Scientist: The target's only tryptophan sits in a loop beside the helices that form most of this site. The target is a carrier domain-containing protein from Desulfovibrionaceae, and the binder is a nanobody, numbered sequentially along its chain.

Target: MEKIVNKILAEYAELGADFDNSTPFIELGGWDSLKHVRFILDLEKELKIRMTPEQLIACTSVENTISAIKL

Starting nanobody: EVQLQASGGGLVQAGGSLRLSCAASGRTISNYIMAWFRQAPGKEREFVTAIYWPIGVASYTDSVKGRFTISRDNAKNTVYLEMNSLKPEDTAVYYCATPRGPPGLDFPRAEKQDYWGQGTQVTVSS

Colleague: Every structure and outcome here is computed, with nothing measured in an experiment. Each mutant is compared with the template, the best design so far.

Scientist: What does Ser59 to Leu do in the binder's CDR2?

Colleague: Predicted affinity falls. Ser59 packs against target Glu54 and hydrogen-bonds to it, whereas the mutant has no reliable pose. Leucine lacks the hydroxyl, which probably matters beside a carboxylate.

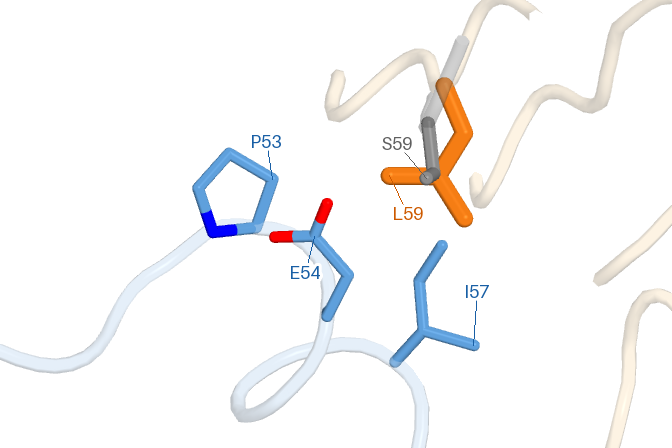
Ser59 to Leu near target Pro53, Glu54 and Ile57, with the old side chain gray, the new one orange and target residues blue. Only one of the repeated predictions is pictured each time, with dashes for its possible hydrogen bonds; some don't hold up in repeat predictions, and the text doesn't count them.

Scientist: And Tyr32 to Lys in CDR1, with Ala110 to Pro and Lys112 to Glu in CDR3?

Colleague: Predicted affinity falls sharply, and no pose is convincing. Only Tyr32 had a steady contact, with target Ile26. A charge may suit that greasy neighbor poorly, or the other mutations may distort CDR3.

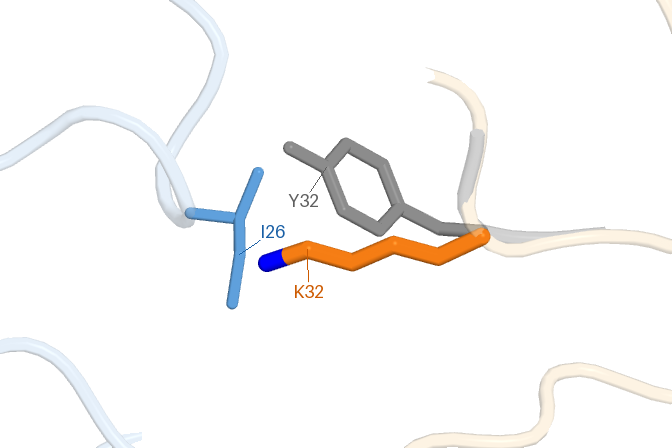
Tyr32 to Lys by target Ile26, overlaid on the template's pose.

Scientist: How about Pro54 to Phe in CDR2, with Gly104 to Ser and Pro108 to Arg in CDR3?

Colleague: Predicted affinity rises, making this the template. Pro54 only grazed target Ser33, while Phe54 lies against target Ile26, Trp31, Asp32, Ser33 and His36. Arg108 reaches target Glu54, a complementary charge, and Ser104 stays marginal. Binder Pro103 gains packing on target Ile57 and Thr60, though binder Tyr52 loses target His36. The ring's broad contact plausibly helps, but no mutation is tested alone.

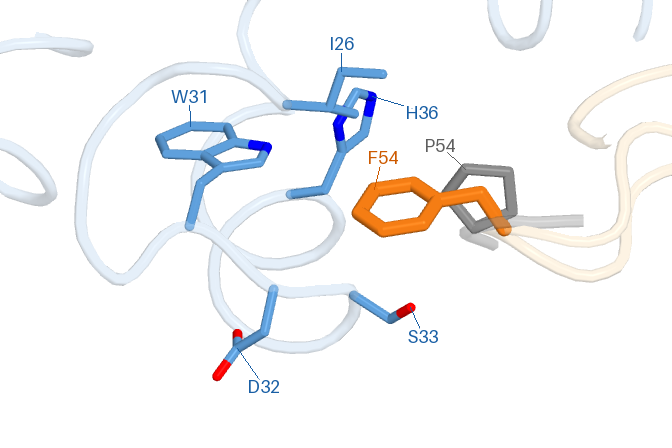
Pro54 to Phe among target Ile26, Trp31, Asp32, Ser33 and His36.

Scientist: What about Val57 to Thr in CDR2?

Colleague: It lowers predicted affinity. Both side chains touch target Pro53, Leu56 and Ile57. Their shapes are similar, so the likely cost is a hydroxyl against a nonpolar patch.

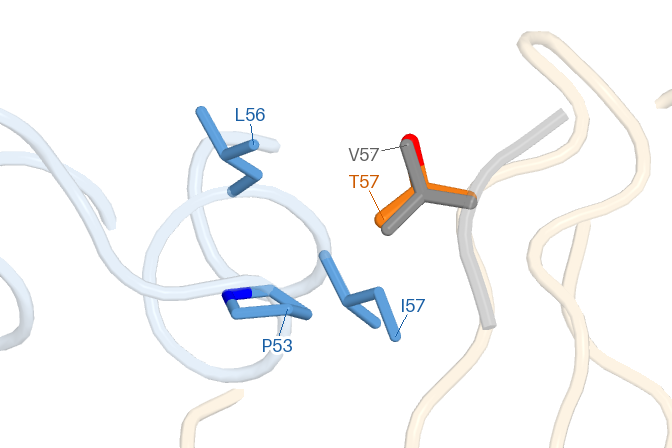
Val57 to Thr beside target Pro53, Leu56 and Ile57.

Scientist: Suppose we combine Ile55 to Thr, Val57 to Phe and, in CDR3, Leu105 to Ile?

Colleague: Predicted affinity holds about level, so the template stays. Thr55 keeps target His36 but loses Leu56, and Phe57 retains only target Leu56. Ile105 adds target Glu54 and Gln55 to Ala58, Ala68 and Leu71, and binder Pro103 gains a backbone hydrogen bond to target Asn64. Gains and losses may cancel.

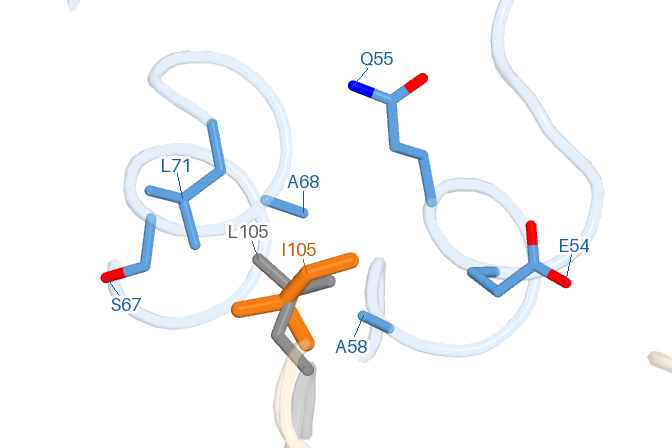
Leu105 to Ile with target Glu54, Gln55, Ala58, Ser67, Ala68 and Leu71.

Scientist: And Tyr32 to Leu alone?

Colleague: There is little change in predicted affinity, and the template keeps tyrosine. Leu32 has no steady hold on target Ile26, so that contact seems dispensable.

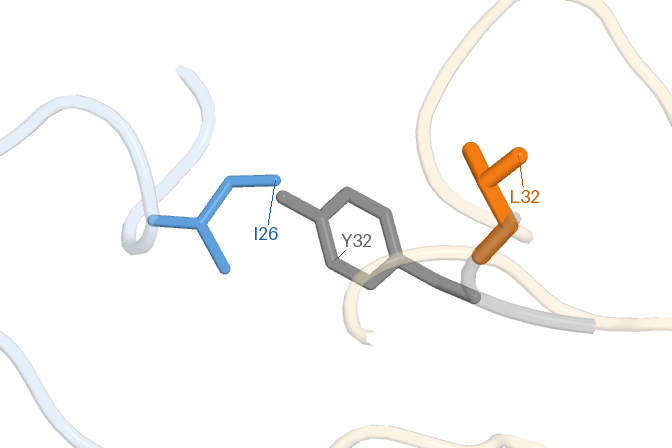
Tyr32 to Leu near target Ile26.

Scientist: What follows from Tyr52 to Leu, Val57 to Phe and Pro103 to Leu?

Colleague: A steep fall in predicted affinity, without a dependable pose. Tyr52 and Pro103 both packed on target Ile57 and Thr60, with Pro103's backbone hydrogen-bonding to Thr60. Replacing both rings may undo that shared grip.

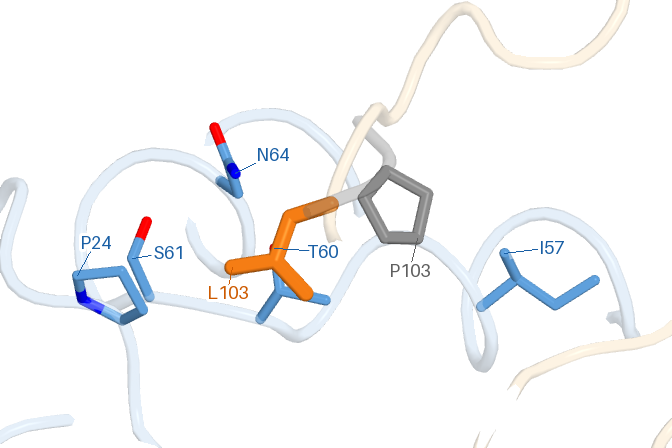
Pro103 to Leu, overlaid on the template's pose, near target Pro24, Ile57, Thr60, Ser61 and Asn64.

Scientist: What if Tyr52 to Leu and Val57 to Phe come with Ile55 to Met and Ala58 to Met?

Colleague: Predicted affinity falls. Leu52 loses target Thr60, Phe57 loses target Pro53, Met55 trades target Leu56 for Ser33, and Met58 stays peripheral. New hydrogen bonds, from binder Tyr32 to target Glu27 and binder Pro103's backbone to target Asn64, apparently cannot compensate.

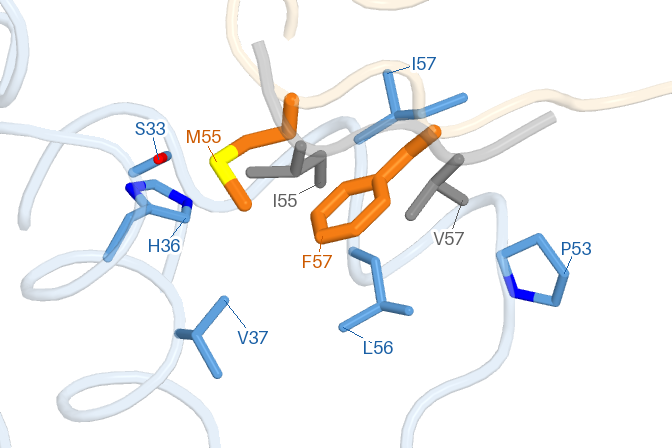
Val57 to Phe and Ile55 to Met with target Ser33, His36, Val37, Pro53, Leu56 and Ile57.

Scientist: How does Ile33 to Phe in CDR1 fare?

Colleague: Predicted affinity rises greatly, and this becomes the template. Ile33 hardly reached target Ile57, but Phe33 packs against it, and binder Ile55 picks up target Val37. This mutation acts alone, probably by filling a gap beside a hydrophobic side chain.

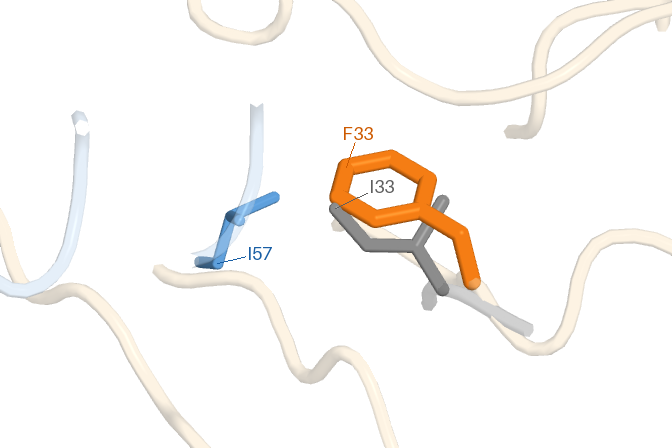
Ile33 to Phe beside target Ile57.

Scientist: And Ala58 to Lys, with Leu105 to Pro, Asp106 to Tyr and Glu111 to Gly?

Colleague: Predicted affinity rises, so all four carry forward. Pro105 keeps leucine's contacts with target Ala58 and Ala68 and adds Asn64 and Ser67. Lys58 only brushes the target, and Tyr106 and Gly111 make no steady contact. Proline may stiffen CDR3, and shedding acidic residues may suit an acidic target, but these effects cannot be separated.

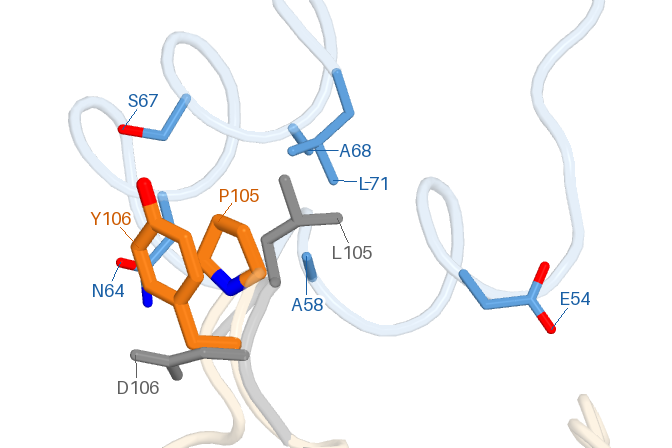
Leu105 to Pro and Asp106 to Tyr with target Glu54, Ala58, Asn64, Ser67, Ala68 and Leu71.

Scientist: What about Phe33 to Trp, Phe54 to Asn and Ser104 to Thr?

Colleague: Predicted affinity falls a long way, leaving the pose uncertain. Tryptophan may be too bulky beside target Ile57, and small, polar asparagine probably cannot cover the patch around target Trp31 as phenylalanine did.

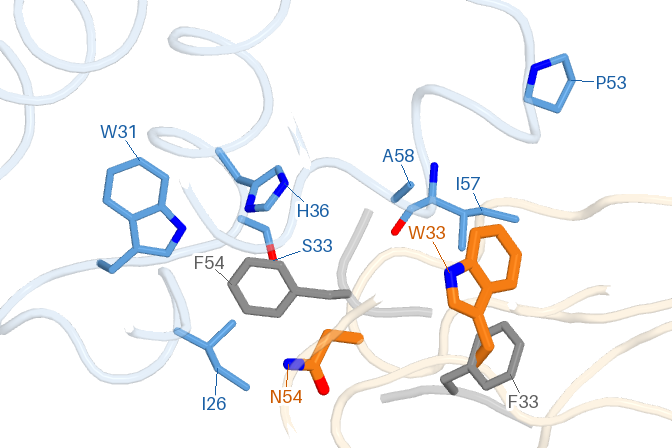
Phe54 to Asn and Phe33 to Trp, overlaid on the template's pose, with target Ile26, Trp31, Ser33, His36, Pro53, Ile57 and Ala58.

Scientist: Suppose we revert Lys58 to Ala, Ser104 to Gly, Pro105 to Leu and Arg108 to Pro?

Colleague: The fall in predicted affinity is large, and no trustworthy pose emerges. Pro105 had packed around target Asn64, and Arg108 on target Glu54. Yet the starting design docks with all four restored residues, so contacts alone do not explain the size of the loss.

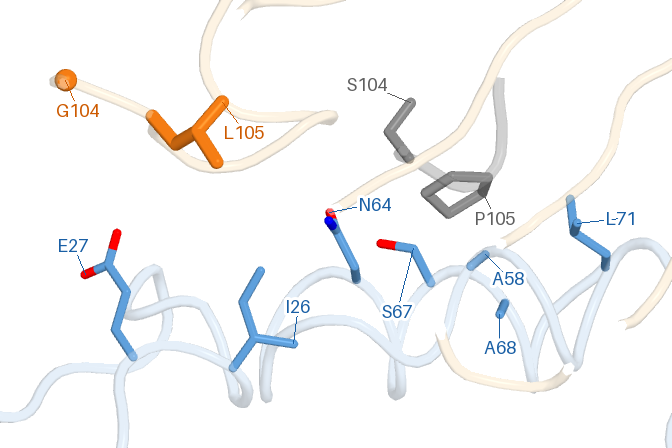
Pro105 to Leu and Ser104 to Gly, overlaid on the template's pose, with target Ile26, Glu27, Ala58, Asn64, Ser67, Ala68 and Leu71.

Scientist: And Tyr52 to His, Pro103 to Asn, Ser104 to Met and Phe107 to Tyr?

Colleague: Predicted affinity falls heavily, with no settled pose. Tyr52, Pro103 and Phe107 all pressed on target Ile57. Their replacements are more polar, which may spoil that hydrophobic cluster.

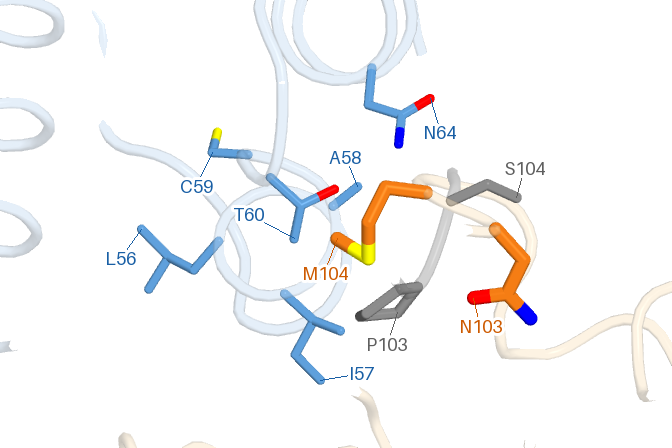
Ser104 to Met and Pro103 to Asn, overlaid on the template's pose, with target Leu56, Ile57, Ala58, Cys59, Thr60 and Asn64.

Scientist: What does Pro102 to Ala do in CDR3?

Colleague: It leaves predicted affinity essentially unchanged, and the template stands. Alanine keeps target Thr60 but loses target Pro24, suggesting that contact contributes little.

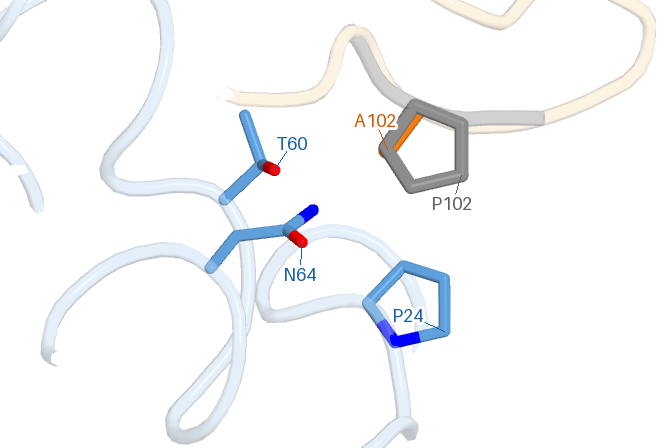
Pro102 to Ala near target Pro24, Thr60 and Asn64.

Scientist: How about Phe54 to Pro, Ser104 to Gly, Pro105 to Leu and Arg108 to Pro?

Colleague: Predicted affinity falls steeply, and the pose is unreliable. The ring that lay against target Trp31 is gone. However, the three CDR3 reversions also appear in a mutant that keeps Phe54 and loses heavily, so position 54 cannot take all the blame.

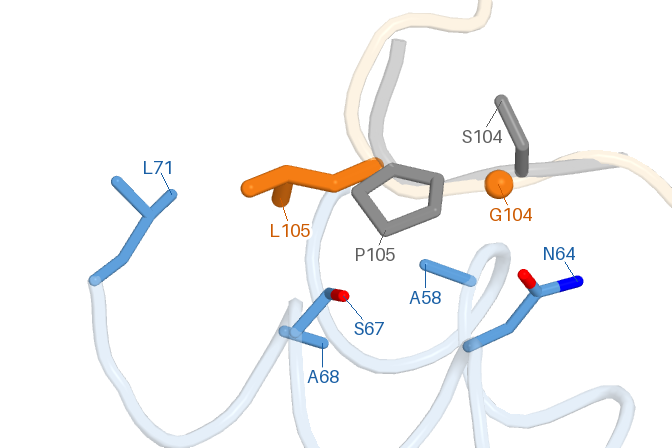
Pro105 to Leu and Ser104 to Gly with target Ala58, Asn64, Ser67, Ala68 and Leu71.

Scientist: And Tyr52 to Met, Lys58 to Leu and Ser104 to Tyr?

Colleague: Predicted affinity takes a large fall, with no credible pose. Of the residues replaced, only Tyr52 packed firmly, on target Ile57 and Thr60. Losing its ring may matter, though a bulky Tyr104 could also crowd the interface.

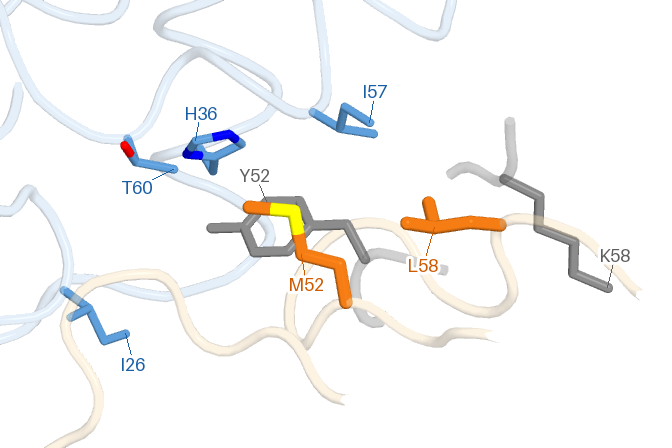
Tyr52 to Met and Lys58 to Leu with target Ile26, His36, Ile57 and Thr60.

Scientist: Which design comes out best?

Colleague: The template carrying Phe33, Phe54, Lys58, Ser104, Pro105, Tyr106, Arg108 and Gly111. Its modelled interface is confident, and its predicted affinity is far above the starting design's.

Final nanobody: EVQLQASGGGLVQAGGSLRLSCAASGRTISNYFMAWFRQAPGKEREFVTAIYWFIGVKSYTDSVKGRFTISRDNAKNTVYLEMNSLKPEDTAVYYCATPRGPPSPYFRRAGKQDYWGQGTQVTVSS

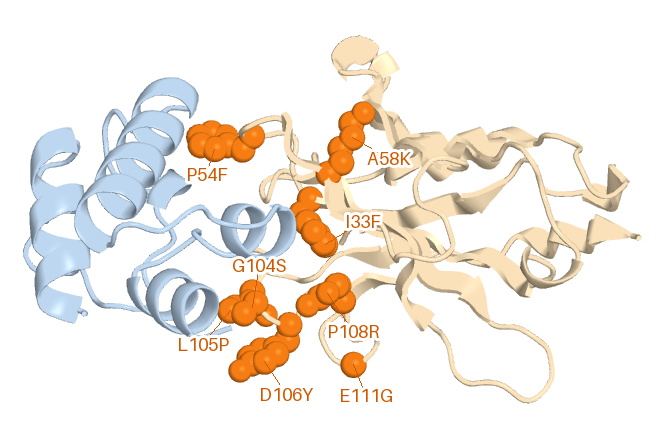
The whole final complex, with the target pale blue, the binder pale orange and side chains that differ from the start as orange spheres.

Scientist: So what does this target want from a binder?

Colleague: The predictions favor hydrophobic packing around target Ile57, from binder Phe33, Tyr52, Val57, Pro103 and Phe107, with the clearest evidence for phenylalanine at 33 and a nonpolar side chain at 57. They also favor binder Ser59's hydroxyl at target Glu54 and binder Pro103's backbone bond to target Thr60. Combined mutations support an aromatic ring at binder 54 against target Trp31, compact Pro105 near target Asn64, and Arg108 beside target Glu54.

Binder positions 32 and 102 tolerate leucine and alanine, respectively. Avoid threonine at binder 57, leucine at 59, and reverting 104, 105 and 108 together. Be wary of replacing Tyr52, too: every mutant that does so lowers predicted affinity, although none changes it alone.